# Nanobody mutations at a Lupinus galectin surface

The surface covered by the binder combines a stretch of β-strands with a helical face of the target, a galectin from Lupinus (the sequence may represent a single domain). The binder is a 123-residue nanobody, numbered sequentially rather than by an antibody scheme. Nothing is measured in a lab: the structures are predicted, and each effect is judged from how the modelled interface scores.

Target sequence: MAADEQVQVAVFAQTNLDTRIAFNTPLDITASAFKRDFERVHFTCLPNIGEIQVNGLMVKQKSCFYYLPDSLPLKYAFPGTRSTWFIHVEVRHLKNPCTSTKRK

Starting nanobody: QVQLVETGGGLVQAGGSLRLSCAASGSTSSIVAMGWFRQAPGKEREFVATIIWSLGITYYADSVKGRFTISRDNGKNMVYLQMHSLKPEDTAIYYCAAILYLRGGRGIGDPYWGQGTQVTVSS

On the target, Ala10, Phe12 and Arg20 through Pro26 lie in strands. Asp37, Arg40, Val41, Thr44, Cys45 and Pro47 are helical, and Leu46 is in a loop. All mutations are in the nanobody. Each mutant is built on and compared with the working design, the best one so far.

## CDR3 and CDR2 against the strands and helix

The CDR3 mutation p.Tyr101Gly is predicted to weaken binding greatly. Tyr101 hydrogen-bonds to the backbone of target Asn24 and rests against target Pro26. Glycine has no side chain for either role, which probably explains why the mutant cannot be placed confidently on the target.

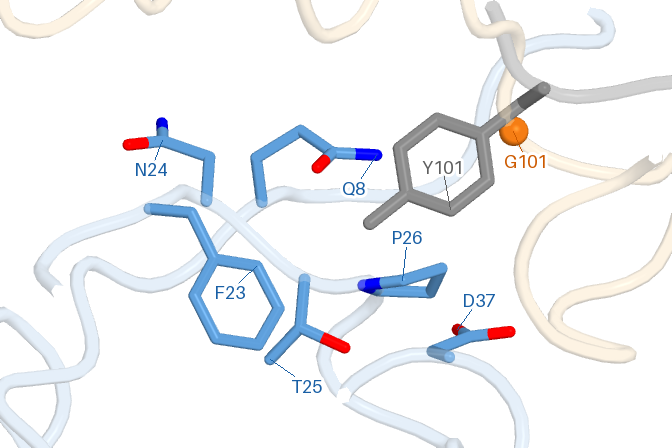
Close-up of p.Tyr101Gly with target Asn24, Thr25 and Pro26, showing the old side chain in gray, the new residue in orange and target residues in blue. In every panel, a dashed line is a polar contact in that particular model; a bond that most other predictions lack is treated as absent in the text.

With p.Gly109Pro, also in CDR3, the modelled interaction gets much weaker. The backbone of Gly109 hydrogen-bonds to target Arg40, whereas the mutant has no reliable binding geometry. Glycine is small and permits backbone angles that other residues resist, so proline may distort the loop here.

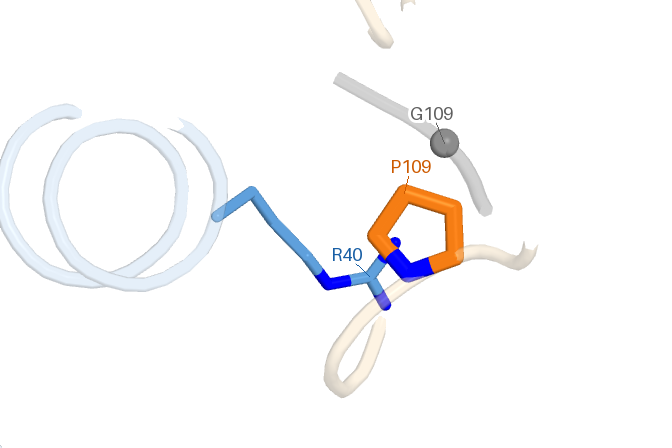
The p.Gly109Pro site with target Arg40.

The double mutant p.Tyr59Trp with p.Tyr101Leu scores far below the working design, and its placement is uncertain. Tyr59, in CDR2, hydrogen-bonds to the backbone of target Arg20 and packs against target Cys45 and Leu46. Tryptophan is bulkier and lacks the hydroxyl, while leucine at 101 cannot supply the side-chain bond to target Asn24. Either change could be responsible.

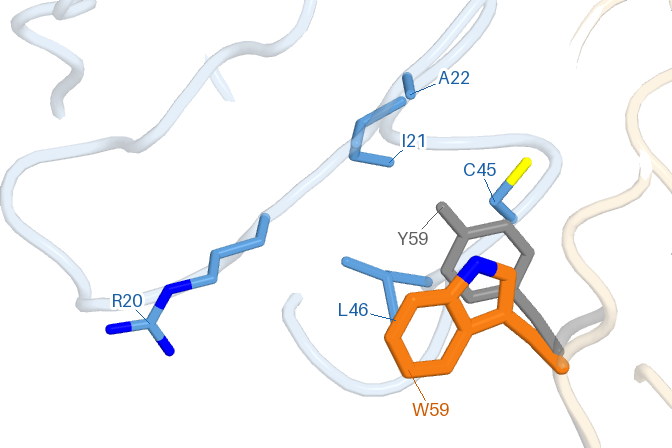
The p.Tyr59Trp site with target Arg20, Cys45 and Leu46.

For p.Thr50Met in CDR2, the predicted effect is strongly negative. Thr50 lies against target Cys45 and hydrogen-bonds to the backbone of target Thr44. No dependable complex emerges with methionine, which lacks the hydroxyl and may be too long for a position so close to the helix.

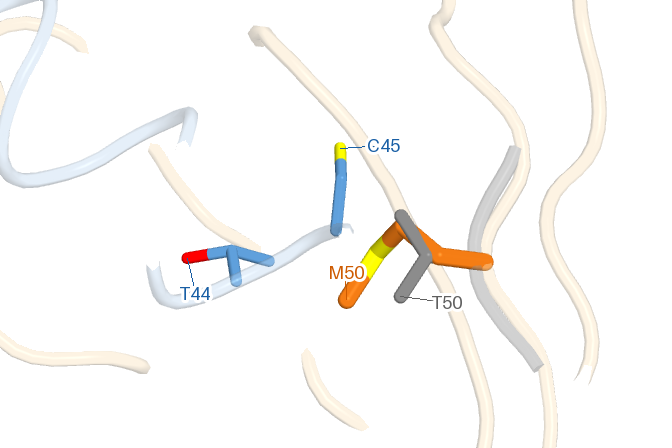
The p.Thr50Met site with target Thr44 and Cys45.

A mutant combining p.Leu55Lys and p.Gly109Ser is predicted to bind much more weakly and has no well-defined orientation. Leu55 of CDR2 covers target Ala10, Ala22 and Phe23, a nonpolar patch poorly suited to a charged lysine. Serine at 109, like proline, gives up the small size and flexibility of glycine. The two effects cannot be separated.

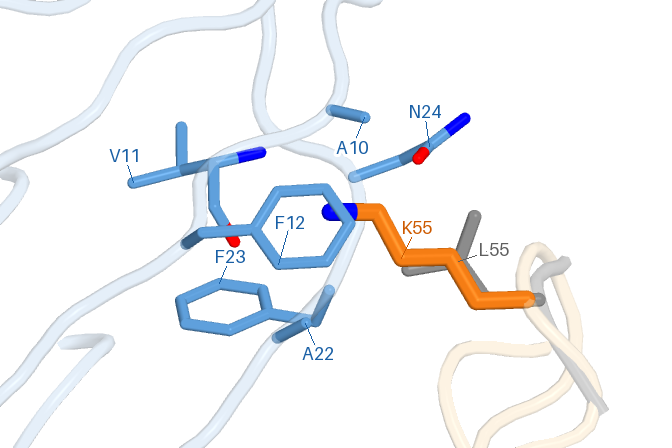
The p.Leu55Lys site with target Ala10, Ala22 and Phe23.

## The CDR3 loop and the neighbourhood of binder position 59

The p.Tyr101Val mutant scores far below the working design and yields no trustworthy complex. Valine is hydrophobic, but it is short and has no polar group for the backbone of target Asn24. Taken with the glycine result, this suggests that the site needs tyrosine's reach, its ring against target Pro26, its hydroxyl, or some combination.

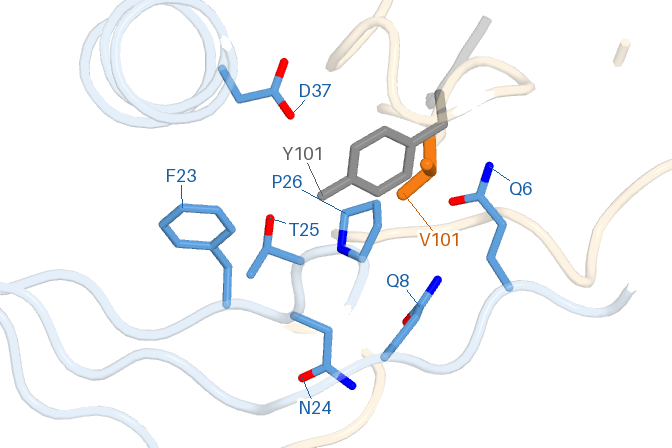
The p.Tyr101Val site with target Phe23, Asn24 and Pro26.

In CDR3, p.Ile108Lys is predicted to weaken binding sharply. Ile108 packs against target Asp37 and Arg40 and hydrogen-bonds to both through its backbone. Lysine might in principle pair with the aspartate, but the mutant finds no convincing position. The branched, nonpolar isoleucine may help seat the backbone, and a positive charge beside target Arg40 may add a penalty.

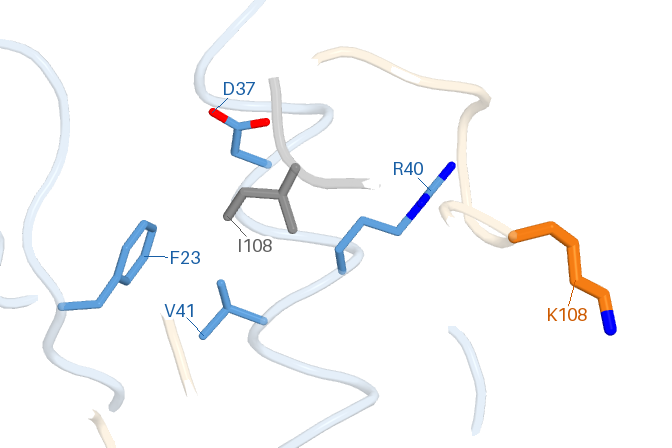
The p.Ile108Lys site with target Asp37, Arg40 and Val41.

The modelled interaction also gets much weaker with p.Tyr59Arg, and the arrangement of the complex becomes uncertain. Arginine can donate hydrogen bonds, but it replaces a neutral ring with a flexible, charged chain. That is probably a poor match for target Cys45 and Leu46, and for the backbone of the similarly charged target Arg20.

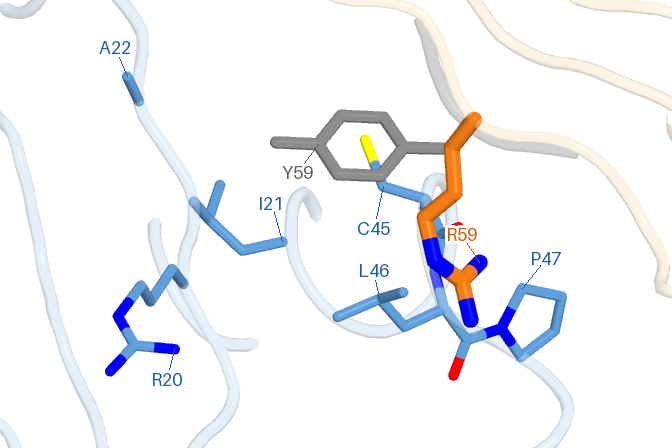
The p.Tyr59Arg site with target Arg20, Cys45 and Leu46.

The CDR3 mutation p.Gly104Ala is predicted to strengthen binding, and this mutant becomes the working design. Neither glycine nor alanine touches the target consistently, so contacts at this position do not explain the gain. Alanine may restrict the loop to a more suitable shape.

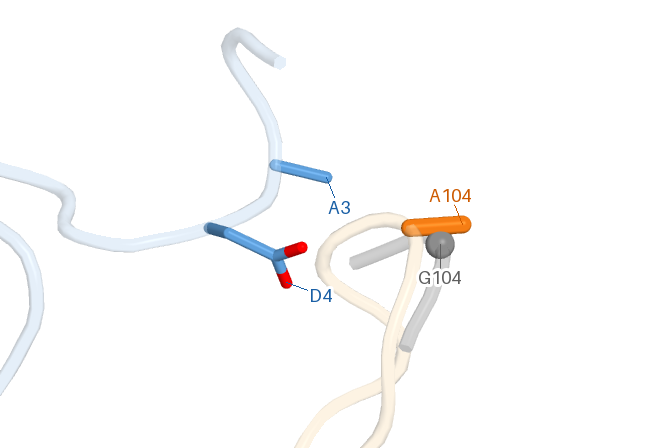
The p.Gly104Ala site with target Ala3 and Asp4.

The pair p.Leu55Ile and p.Tyr59Met has a large negative predicted effect and leaves the binding mode unresolved. In the working design, Tyr59 now hydrogen-bonds to the backbones of target Arg20 and Ala22 and packs against target Ile21, Cys45 and Leu46. Methionine offers neither ring nor hydroxyl. Isoleucine at 55 branches closer to the backbone than leucine and may fit less well over target Ala10, Ala22 and Phe23, although its share of the loss is unknown.

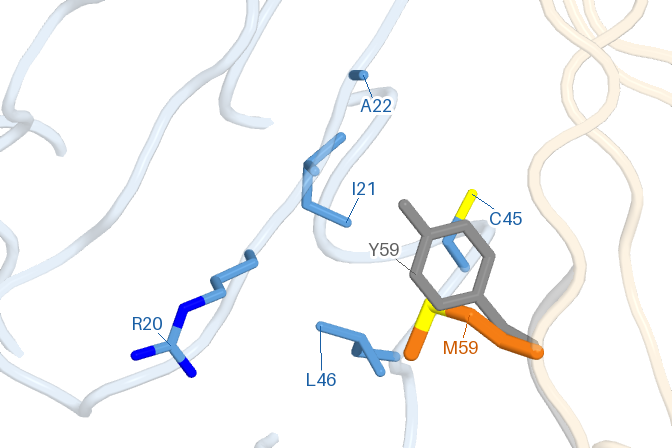
The p.Tyr59Met site with target Arg20, Ile21, Ala22, Cys45 and Leu46.

## CDR2 and CDR1 along the strands

The p.Ser54Gln mutant, altered in CDR2, is predicted to bind more tightly and takes over as the working design. Serine and glutamine both touch target Asn24 and hydrogen-bond to it, so no new partner accounts for the difference. The longer amide side chain may simply meet the asparagine at a better distance or angle.

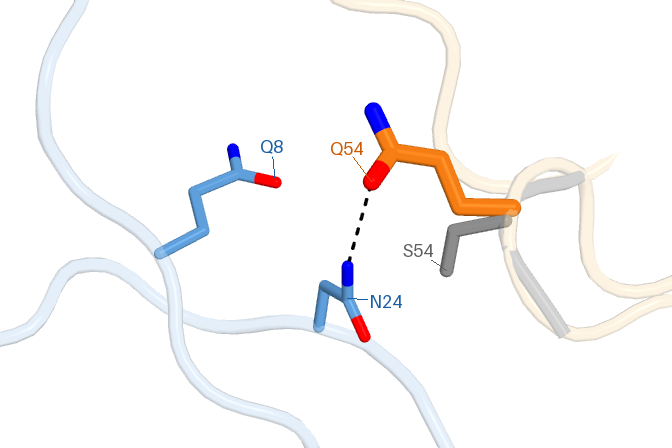
The p.Ser54Gln site with target Gln8 and Asn24.

With p.Ser29Gly and p.Ile57Phe together, the modelled interaction gets stronger, and both are carried forward. Position 29 in CDR1 has no persistent target contact before or after. In CDR2, Ile57 only grazes target Phe12 and Ala22, whereas Phe57 packs against both, and binder Thr50 also gains packing against target Thr44. Fuller coverage of a nonpolar patch by the ring is a plausible explanation, but neither mutation is tested alone.

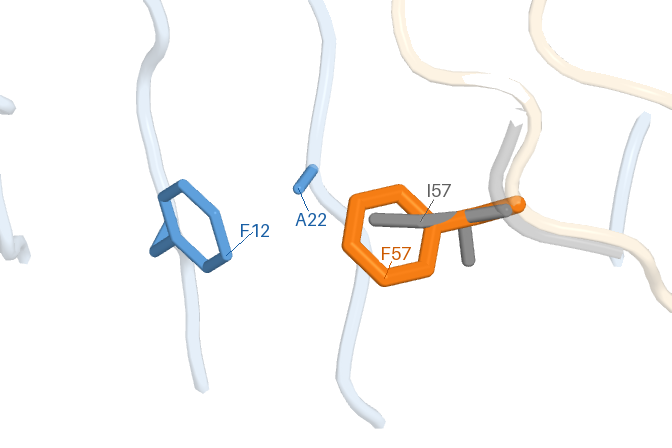
The p.Ile57Phe site with target Phe12 and Ala22.

The combination of p.Val32Leu and p.Ile99Trp scores far below the working design. In CDR1, Leu32 keeps the contact that valine makes with target Phe23. In CDR3, Ile99 lies against target Val41 and Thr44, but tryptophan retains only Thr44. Binder Thr50 loses its packing against target Thr44 and Cys45, and binder Ile52 loses target Cys45, although Tyr59 gains a hydrogen bond to the backbone of target Ala22. The added bulk, from either mutation or both, may push CDR2 away from the helix.

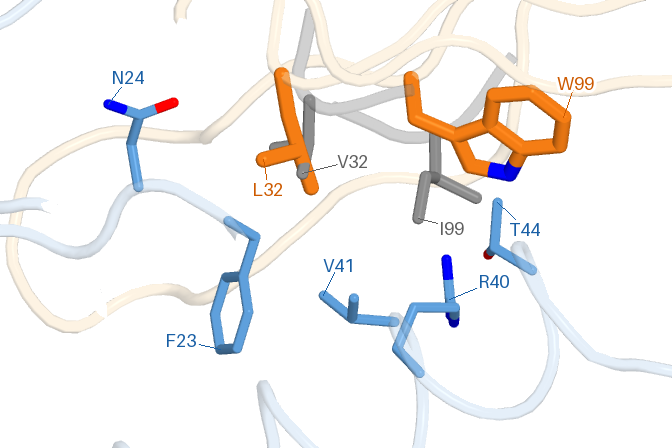
The p.Ile99Trp and p.Val32Leu sites with target Phe23, Val41 and Thr44.

## CDR3 and the region around target Phe23

The CDR3 mutation p.Arg103Phe leaves predicted binding essentially unchanged and is not adopted. Neither residue stays in contact with the target, which is consistent with the small consequence of exchanging a positive charge for an aromatic ring.

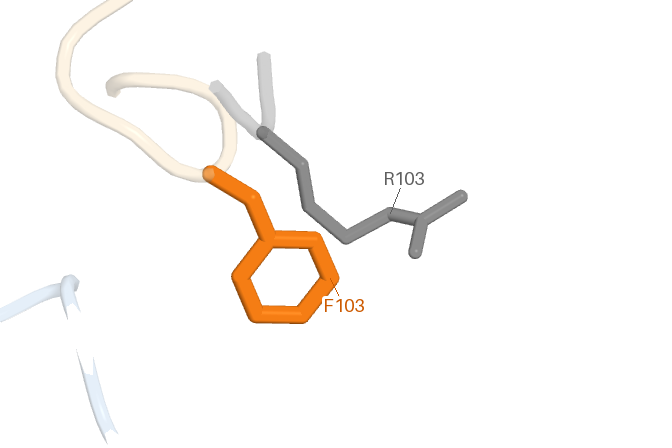
The p.Arg103Phe site, with no target residue close enough to be drawn.

Together, p.Val32Trp and p.Tyr101Asn are predicted to weaken binding severely, and no reliable complex is obtained. Tryptophan may crowd the space where Val32 meets target Phe23. Asparagine can form hydrogen bonds, but it lacks the ring that lies on target Pro26 and may be too short to reach the backbone of target Asn24. Earlier mutants suggest that losing Tyr101 could be enough, so the effect of Trp32 remains open.

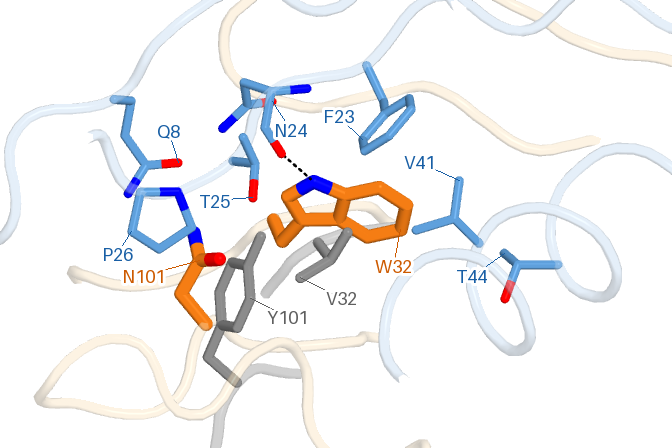
The p.Tyr101Asn and p.Val32Trp sites with target Phe23, Asn24 and Pro26.

The CDR3 mutant carrying p.Gly107Ala and p.Ile108His is predicted to bind far more weakly and cannot be positioned with confidence. Gly107 only brushes target Asp37, though a methyl group there could alter the loop. Histidine, like lysine, replaces the branched hydrocarbon of Ile108 with a more polar group and may unsettle its packing and backbone bonds to target Asp37 and Arg40. The loss cannot be assigned to either mutation alone.

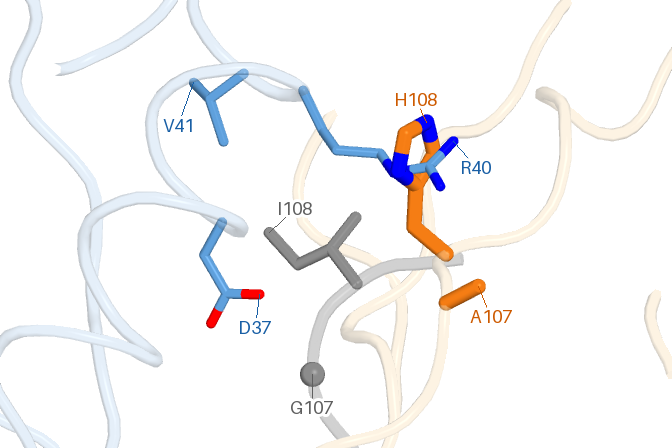
The p.Ile108His and p.Gly107Ala sites with target Asp37, Arg40 and Val41.

For p.Ile52Asn in CDR2, the predicted effect is large and negative. Ile52 touches both target Phe23 and target Cys45, bridging strand and helix. The mutant has no settled placement, plausibly because a polar amide is a poor substitute between these nonpolar side chains.

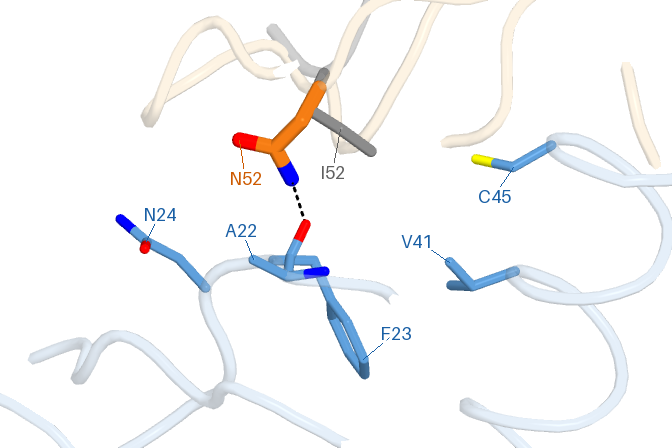
The p.Ile52Asn site with target Phe23, Val41 and Cys45.

## The assembled interface

The best design carries p.Ser29Gly, p.Ser54Gln, p.Ile57Phe and p.Gly104Ala. It scores far above the starting nanobody, and its interface is predicted with confidence.

Best design: QVQLVETGGGLVQAGGSLRLSCAASGSTGSIVAMGWFRQAPGKEREFVATIIWQLGFTYYADSVKGRFTISRDNGKNMVYLQMHSLKPEDTAIYYCAAILYLRAGRGIGDPYWGQGTQVTVSS

In this model, Gln54 still packs against target Asn24, but their hydrogen bond is absent, as is the earlier bond from Gly109 to target Arg40. Neither bond therefore appears to be a fixed feature of the interface.

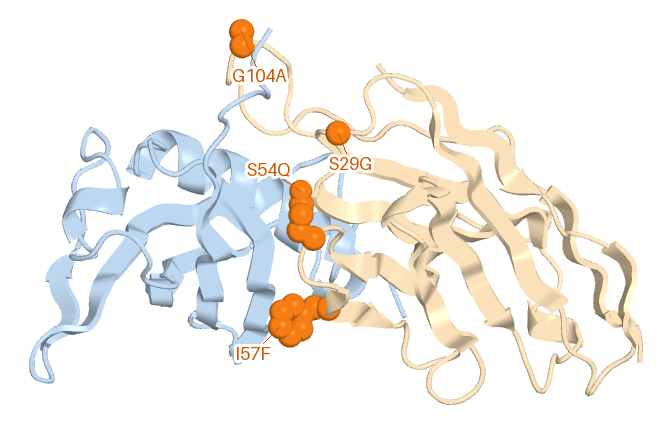
The whole final complex, with the target in pale blue, the binder in pale orange and side chains that differ from the start as orange spheres.

## What the target wants from a binder

Over the strands, the predictions favor tyrosines at binder positions 59 and 101, each combining ring packing with a hydrogen bond to target backbone. They also favor nonpolar cover for target Ala10, Phe12, Ala22 and Phe23, supplied by Val32, Ile52, Leu55 and Phe57. Of these, only Ile52 is tested on its own. Glutamine is preferred to serine at 54, beside target Asn24.

Along the helix, the predictions favor a small hydroxyl-bearing Thr50, branched hydrophobic residues at 99 and 108, and glycine at 109, with the evidence for Ile99 coming from a double mutant. Binder Asp110 forms a salt bridge with target Arg40, and framework Phe47 packs against target Pro47, but neither is tested. Away from direct contact, alanine is preferred to glycine at 104, and position 103 tolerates phenylalanine.

The modelled results argue against replacing either tyrosine, putting polar or charged side chains at 52 or 108, introducing proline at 109, and adding bulk at 50 or at 32 and 99 together. The predicted gains come from mutants that keep these established contact residues and adjust the positions around them.